# Substitutions in a minibinder against a Holdemania PTS EIIB type-4 domain-containing protein

Target sequence: MIKLLRVDDRLIHGAVAFSWTKQLSISLIILANDKIAKDDFQIMTLDIAKPRGTKLICANVVDSIEEIKKHLTDSVNVMIVTNNILDAANILEEVPEIKSLNLGGLRKKDDTVENLIGAIAVSRADIDICNGLVNKGYEVELRLIPDGKKTYFKDYKL

Starting binder sequence: MISKSDVKLLIEIVEYDLGTLRKLYEAREKSPKEGKEAFDRRIKKRIEDSEDRLEDFIEIFAEQ

A model of the two together, with the target as the first chain:
């Protein structure tokens, strides 16, 4: 079952590995990223960072979507991680069974126009994508950790 | 206001990240000379990411 689709540009770190993975009983982490999928050294370092008792698949976005679909109805609890909002939106487009997007962390860049909850820096392009998702009925929620109160993107009225 | 449970969670996250860094350093020590520089870049990047994320948590917990 798909338990979480999360955007986090720090990828796999203590909050992902300890809090989210534990809370959601994750067995499989799918890291969807076209560049990382081709970088065997980075994949090895991410495999070192993954929680004990979990599997990590690093794949490009297209192949990640195919892997996600294998687990829609089985007992394998899946967390999907992307490092940007566009890739997450593309996954949501192709996997309509996923109804919620977690924004977990994005660092400031030159094109940042808003910094939400102090941790989620978004560009105008990011805002347009998230507004589009909200208009299609998706939940877009902001939390670094699972114990926090959900903050909803729609409530910022951006 | 930072609660006891928030502090406990931060400690656990930091301990996890330190454990990951130790594992990366051990793999670095076992690698050929050329591989050590690639490890050093990843270790440095991971330290920076962990410090930035810790700052994010402190700001959020302080605003609750």
């Amino acid at each position: 079952m798909i338990k979480l689709l999360r955007v986090d540009d720090r990828l796999i770190h203590g909050a992902v590995a300890f809090s989210w993975t534990k809370q959601l009983s994750i067995s499989l982490i799918i890291l969807a990223n076209d560049k990382i999928a081709k970088d065997d050294f980075q994949i090895m370092t991410l495999d070192i960072a993954k929680p004990r008792g979990t599997k990590l698949i690093c794949a490009n976005v297209v192949d990640s979507i195919e892997e996600i679909k294998k687990h829609l109805t089985d007992s394998v609890n899946v967390m999907i991680v992307t490092n940007n909002i566009l890739d997450a939106a593309n996954i949501l487009e192709e996997v309509p069974e996923i109804k919620s997007l977690n924004l977990g962390g994005l660092r400031k860049k030159d094109d940042t126009v808003e910094n939400l909850i102090g941790a989620i820096a978004v560009s105008r392009a990011d805002i347009d994508i998230c507004n589009g998702l909200v208009n299609k009925g998706y939940e877009v929620e902001l939390r670094l950790i699972p114990d926090g109160k959900k903050t909803y993107f729609k409530d910022y009225k951006l | 206001m930072i609660s006891k449970s928030d502090v406990k969670l931060l400690i656990e996250i930091v301990e996890y990240d330190l454990g990951t860094l130790r594992k990366l350093y051990e793999a670095r020590e076992k690698s050929p000379k050329e591989g050590k520089e690639a490890f050093d870049r990843r270790i440095k990047k991971r330290i920076e990411d962990s410090e930035d994320r810790l700052e994010d948590f402190i700001e959020i917990f302080a605003e609750q």

The 64-residue binder was modelled with two helices against the target. Helix 1 lay along target G14, A15, F18 and T45 to K50. Helix 2 ran from target F41, past the basic R10 and R107, to L144 and I145.

All structures and substitution effects came from computation, and none was measured. Each step was made on, and compared with, the parent, the best design up to that point.

## Step 1: L9->Y + I60->D

The L9->Y + I60->D variant was predicted to lose affinity. Y9 kept the leucine's contact with target I145 and traded target F18 for a hydrogen bond to S19. D60 bonded to the target G118 backbone but gave up the packing on L144, while binder F61 left target I145. Thinner hydrophobic cover there may have outweighed the new bonds.

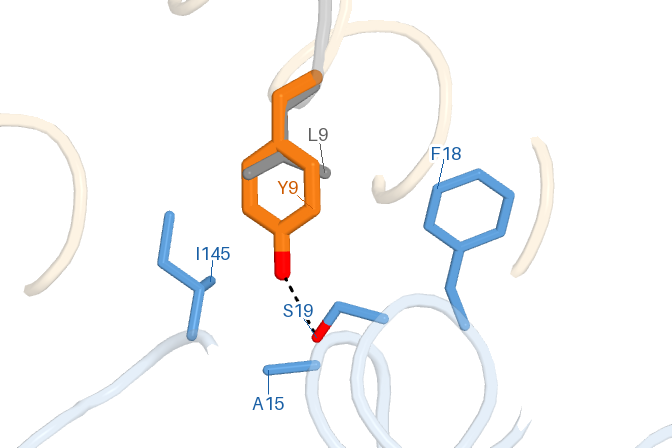
L9->Y beside target F18, S19 and I145, with the old side chain gray, the new one orange and target residues blue. In every panel, a dashed line is a polar contact in that particular model; the description keeps to bonds found in a majority of the models.

## Step 2: E12->R + R53->E

Within the binder, E12->R + R53->E sharply decreased predicted affinity. E12 had rested on target F18. R53 had formed a salt bridge with target D8 and hydrogen bonds to H13 and the G104 backbone, despite lying near the like-charged R6 and R10. The variant could not be placed reliably, so neither charge reversal could be singled out.

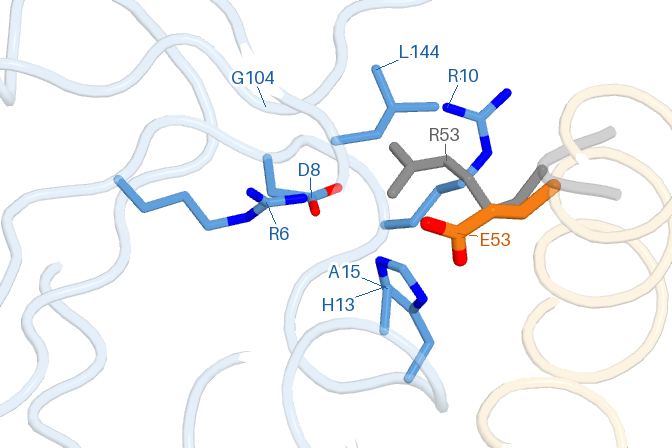
R53->E laid onto the parent's pose, near target R6, D8, R10 and H13.

## Step 3: D49->N + R53->E

Carrying D49->N + R53->E, the binder formed a far weaker modelled interaction than the parent. Neutral N49 lost the aspartate's contacts with target R10 and R107, and E53 paired with those arginines instead. Helix 1 also lost packing on target F18 and G14. The new salt bridges apparently did not compensate.

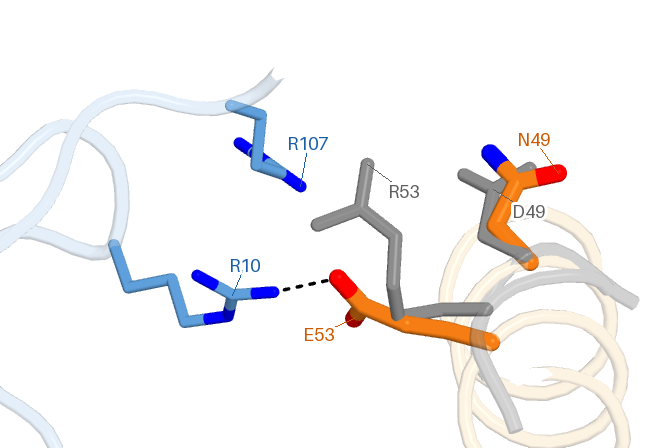
R53->E and D49->N at target R10 and R107, with the old binder laid onto the new pose.

## Step 4: Y16->R + K45->R + D49->S + E59->D

The Y16->R + K45->R + D49->S + E59->D variant was expected to lose much of its affinity, and its placement was uncertain. Y16 had covered target G14 and A17 and bonded to the A49 and K50 backbone. Losing that ring, or the acid facing target R107, could have been responsible. Position 45 stayed positive, and E59 had made no lasting contact.

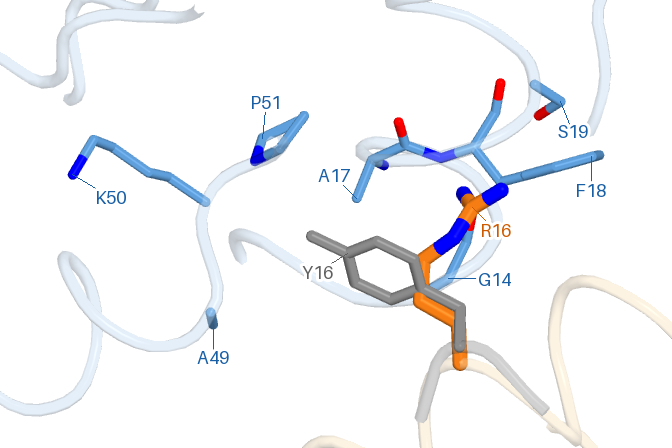
Y16->R laid onto the parent's pose, near target G14, A17, A49 and K50.

## Step 5: I13->Y + D49->S + D56->E + E59->Q

The I13->Y + D49->S + D56->E + E59->Q change greatly decreased computed affinity and left no dependable binding geometry. Tyrosine may have been too bulky where I13 had fitted against target G14 and A15. E56 preserved the charge facing target R10, but the acid at binder position 49 was again missing, a possible cause shared with steps 3 and 4.

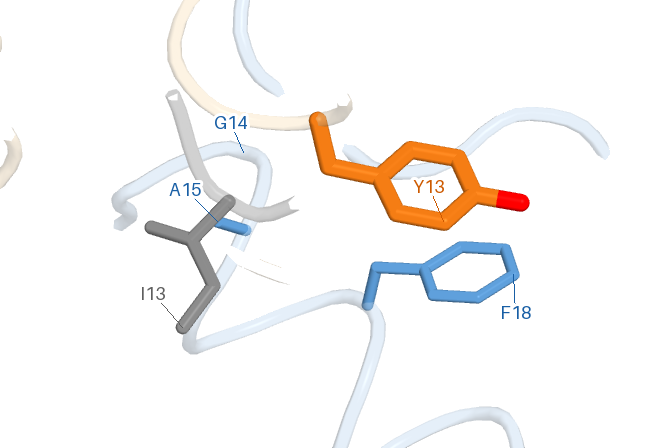
I13->Y beside target G14, A15 and F18.

## Step 6: F39->W + R53->E

With F39->W + R53->E, the predicted interaction was much weaker than the parent's, and the binder docked differently. W39 kept the phenylalanine's contacts with target F41 and M44 and added D40. E53 exchanged the arginine's network around target D8 and H13 for a salt bridge to R10. Matching that charge was evidently not enough.

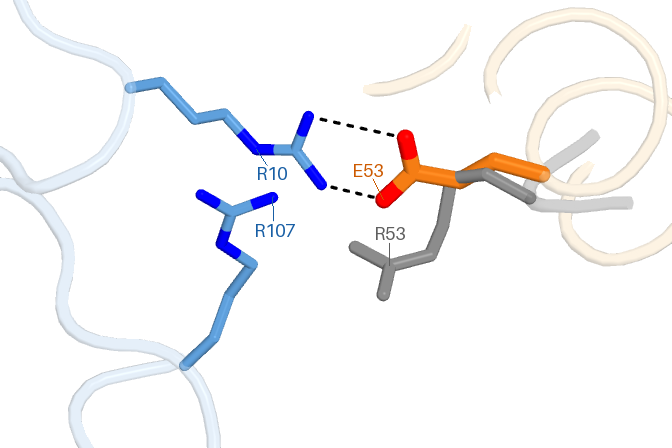
R53->E near target R10 and R107, with the old binder laid onto the new pose.

## Step 7: L9->Y + G35->L

The L9->Y + G35->L variant was predicted to gain affinity and became the parent. Y9 stayed on target I145 but left F18, while L35 grazed target F41, where glycine had made no lasting contact. Binder Y16 moved from target A17 onto A15 and F18, and binder D17 gained a bond to the target A15 backbone.

Leucine favors a helix more than glycine and may have steadied helix 2, although neither substitution was isolated. The success of a design containing Y9 pointed to D60 as the likelier problem in step 1.

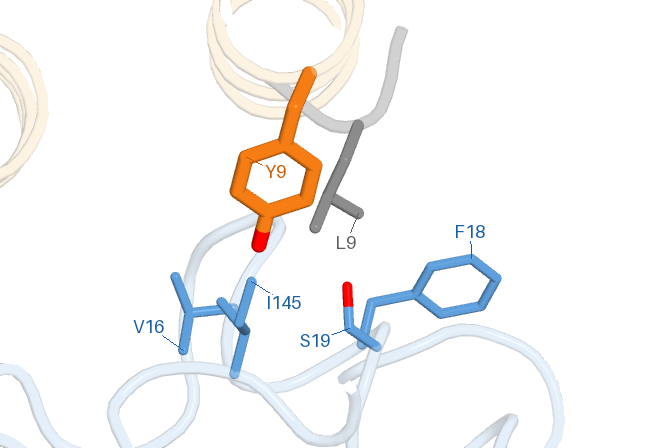
L9->Y beside target V16, F18, S19 and I145.

## Step 8: Y9->F + L24->S

Within the binder, Y9->F + L24->S caused a large drop in predicted affinity, with no reliable placement. F9 lacked only the hydroxyl of the ring on target I145. S24 removed a hydrophobic side chain from target T45, I48 and A49, which seemed the more damaging change.

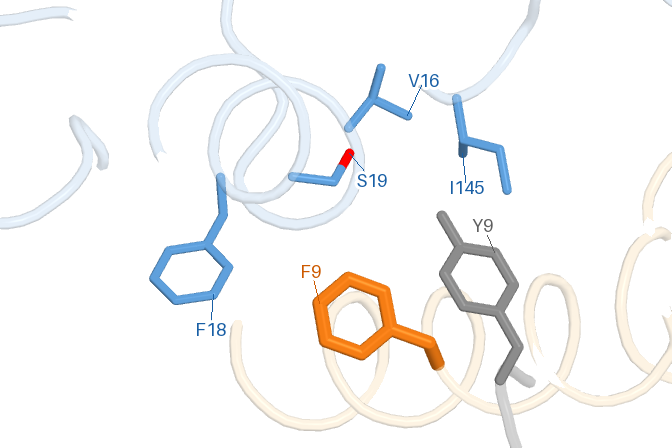
Y9->F beside target V16, F18, S19 and I145.

## Step 9: E12->D + Y16->A + L24->K + D52->E

Carrying E12->D + Y16->A + L24->K + D52->E, the binder was modelled as interacting far more weakly, in an unresolved orientation. Both acid swaps conserved charge. A16, however, removed the ring from target G14, A15, F18 and R52, and K24 introduced a charge where leucine had met target I48. Helix 1 had probably lost too much packing.

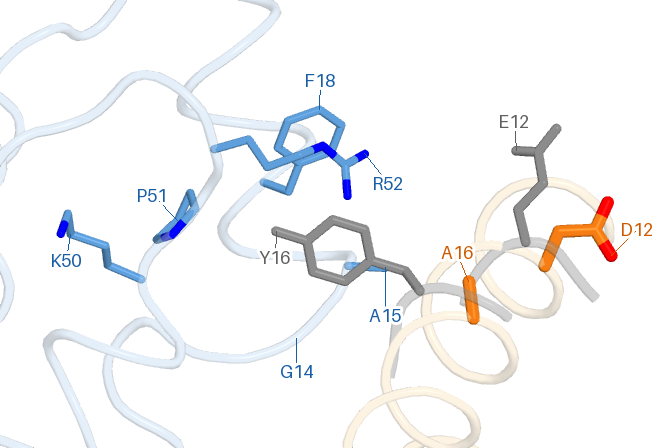
Y16->A and E12->D laid onto the parent's pose, near target G14, A15, F18 and R52.

## Step 10: Y16->I + K45->Q + R46->S + D52->M

The Y16->I + K45->Q + R46->S + D52->M variant was expected to lose affinity heavily. I16 retained target A15 and F18 but not G14 or R52. S46 lost the arginine's contact with target H13, and M52 lay against target R10 and R107 without the former salt bridge. Q45 removed a positive charge near target R107, but any benefit appeared to be swamped.

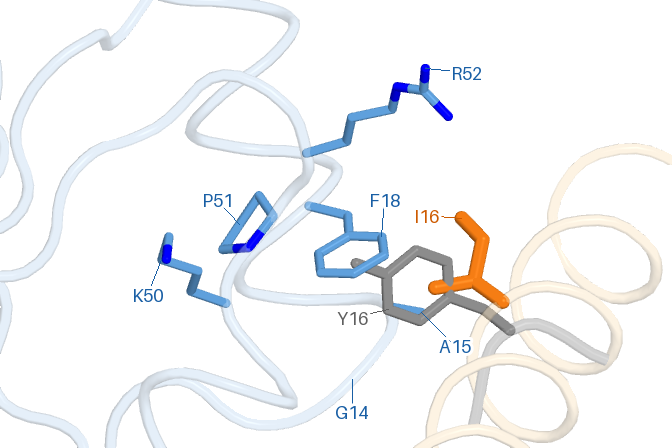
Y16->I beside target G14, A15, F18 and R52.

## Step 11: K45->E + I60->D

The K45->E + I60->D change decreased predicted affinity. E45 might have attracted target R107, but it made no stable contact, and binder D52 lost its bridge to that arginine. D60 brushed target G118 in place of the isoleucine's light contact with I117 and L144. As in step 1, aspartate seemed ill suited to this nonpolar patch.

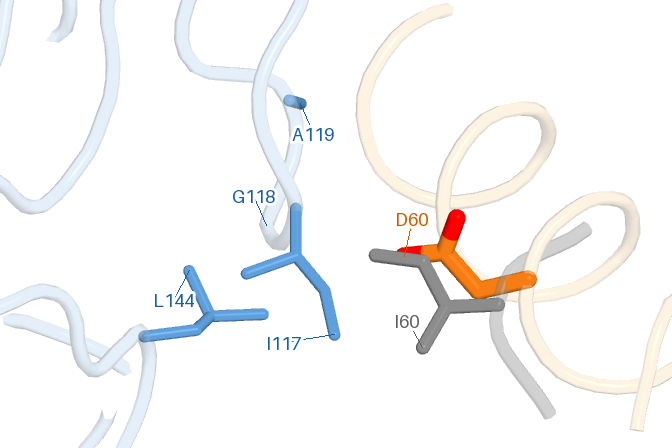
I60->D beside target I117, G118, A119 and L144.

## Step 12: R42->A + R53->E + D56->E + F57->V

With R42->A + R53->E + D56->E + F57->V, the modelled interaction was stronger than the parent's, and all four substitutions were carried forward. The binder shifted, and E53 hydrogen-bonded to target H13 and the backbone of G14 and A15. A carboxylate suits backbone amides at the start of a helix, and it also removed the positive charge near target R6 and R10.

E56 kept the salt bridge to target R10. A42 gave up a bridge to target D39, and V57 only skimmed target L144 and I145, where phenylalanine had packed. Binder Y9 gained target F18 and S19. Since E53 had appeared in three much poorer designs, its value probably depended on context. The smaller residues may have let it settle into place, but no variant tested this.

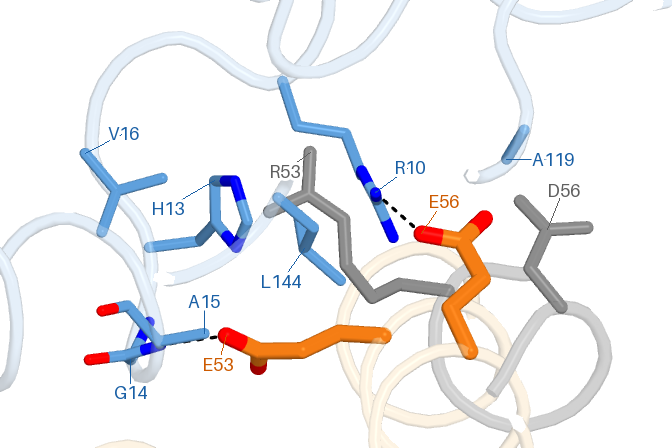
R53->E and D56->E beside target R10, H13, G14, A15 and A119.

## Step 13: I13->M + T20->V + A38->K + Q64->R

The I13->M + T20->V + A38->K + Q64->R variant was predicted to keep roughly the same affinity, and the parent was retained. M13 held target A15 but lost G14. V20 and K38 preserved the contacts with target A49 and F41, respectively, and the terminal R64 reached the target D147 backbone. These changes were either tolerated or offset one another.

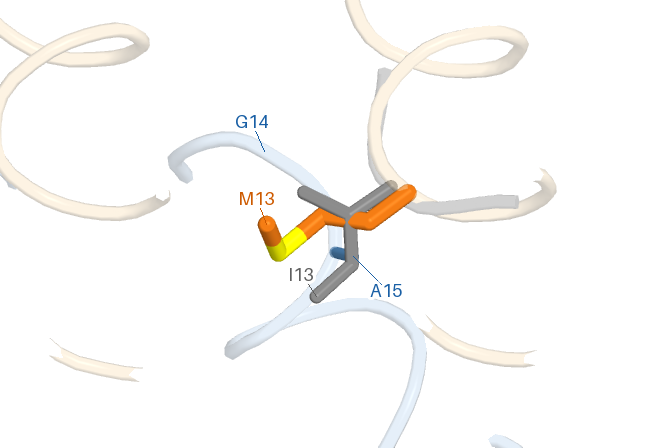
I13->M beside target G14 and A15.

## Step 14: E12->K + I13->Q + K23->R + E56->D

Within the binder, E12->K + I13->Q + K23->R + E56->D decreased computed affinity. K12 left target F18, Q13 lost target G14, and R23 exchanged packing on target I48 for a bond to its backbone. D56 kept the contacts with target R10 and A119. Binder Y9 also slipped off target F18 and S19, suggesting a looser helix 1.

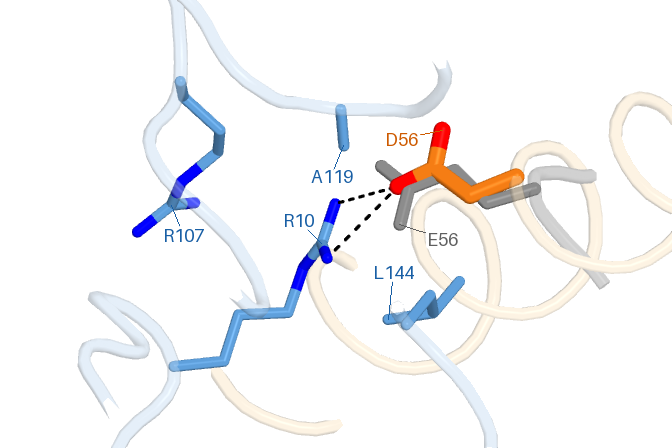
E56->D near target R10, R107, A119 and L144.

## Step 15: I13->Q + E56->D + A62->L + E63->S

Carrying I13->Q + E56->D + A62->L + E63->S, the binder formed a weaker predicted interaction than the parent. Positions 62 and 63 stayed clear of the target. Q13 lost target G14 and A15, and binder D17 lost its bond to target G14. D56 still bridged to target R10 but left A119. Polar glutamine plausibly fitted poorly, although it was never separated from D56.

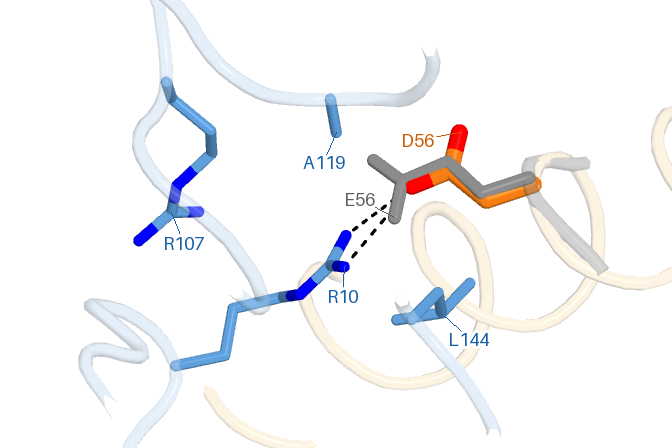
E56->D near target R10, R107, A119 and L144.

## Step 16: D17->L + T20->Y

The D17->L + T20->Y variant was predicted to lose affinity by a wide margin. Leucine could not replace the aspartate's hydrogen bond to the target G14 backbone. Y20 added target I48 and T45 to the threonine's contact with A49, but binder Y9, I13 and Y16 each lost packing. The larger ring may have pushed helix 1 out of place.

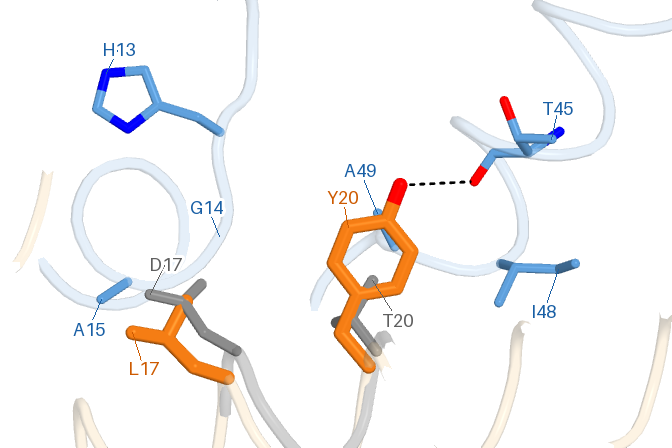
T20->Y and D17->L beside target G14, A15, T45, I48 and A49.

## Final design

The best design came from step 12. It carried L9->Y + G35->L + R42->A + R53->E + D56->E + F57->V and had a confidently modelled interface, with higher predicted affinity than the start.

Final binder sequence: MISKSDVKYLIEIVEYDLGTLRKLYEAREKSPKELKEAFDRAIKKRIEDSEDELEEVIEIFAEQ

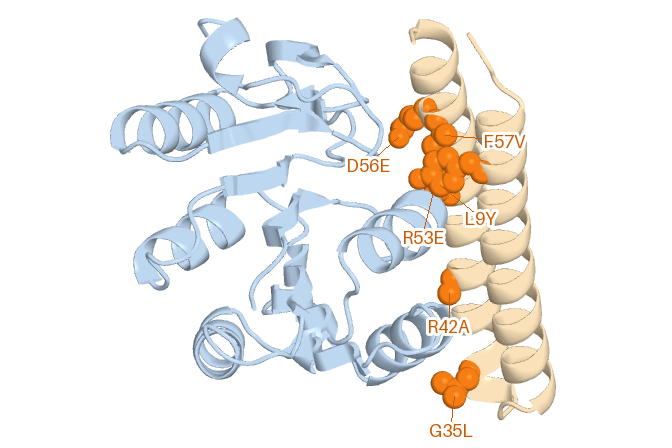
The final complex, with the target pale blue, the binder pale orange and side chains differing from the start as orange spheres.

## What the predictions favored

Substitutions always came in groups, so these preferences were inferences. On helix 1, the predictions favored tyrosine at 9 against target F18, S19 and I145, and at 16 against target H13, G14 and A17. They favored a medium nonpolar residue at 13, aspartate at 17 for the target G14 backbone, a compact residue at 20, and leucine at 24 on target T45 and I48.

On helix 2, they favored acids at 49, 52 and 56 facing target R10 and R107. Glutamate at 53 was favored only in the design where it reached the target H13 to A15 segment, alongside small residues at 42 and 57. Hydrophobic binder F39, I60 and F61 covered target F41, L144 and I145, respectively.

The changes to avoid, judged by predicted affinity, were replacing Y16 or D17, neutralizing D49 or D52, placing polar residues at 13, 24 or 60, and putting bulky rings at 13 or 20.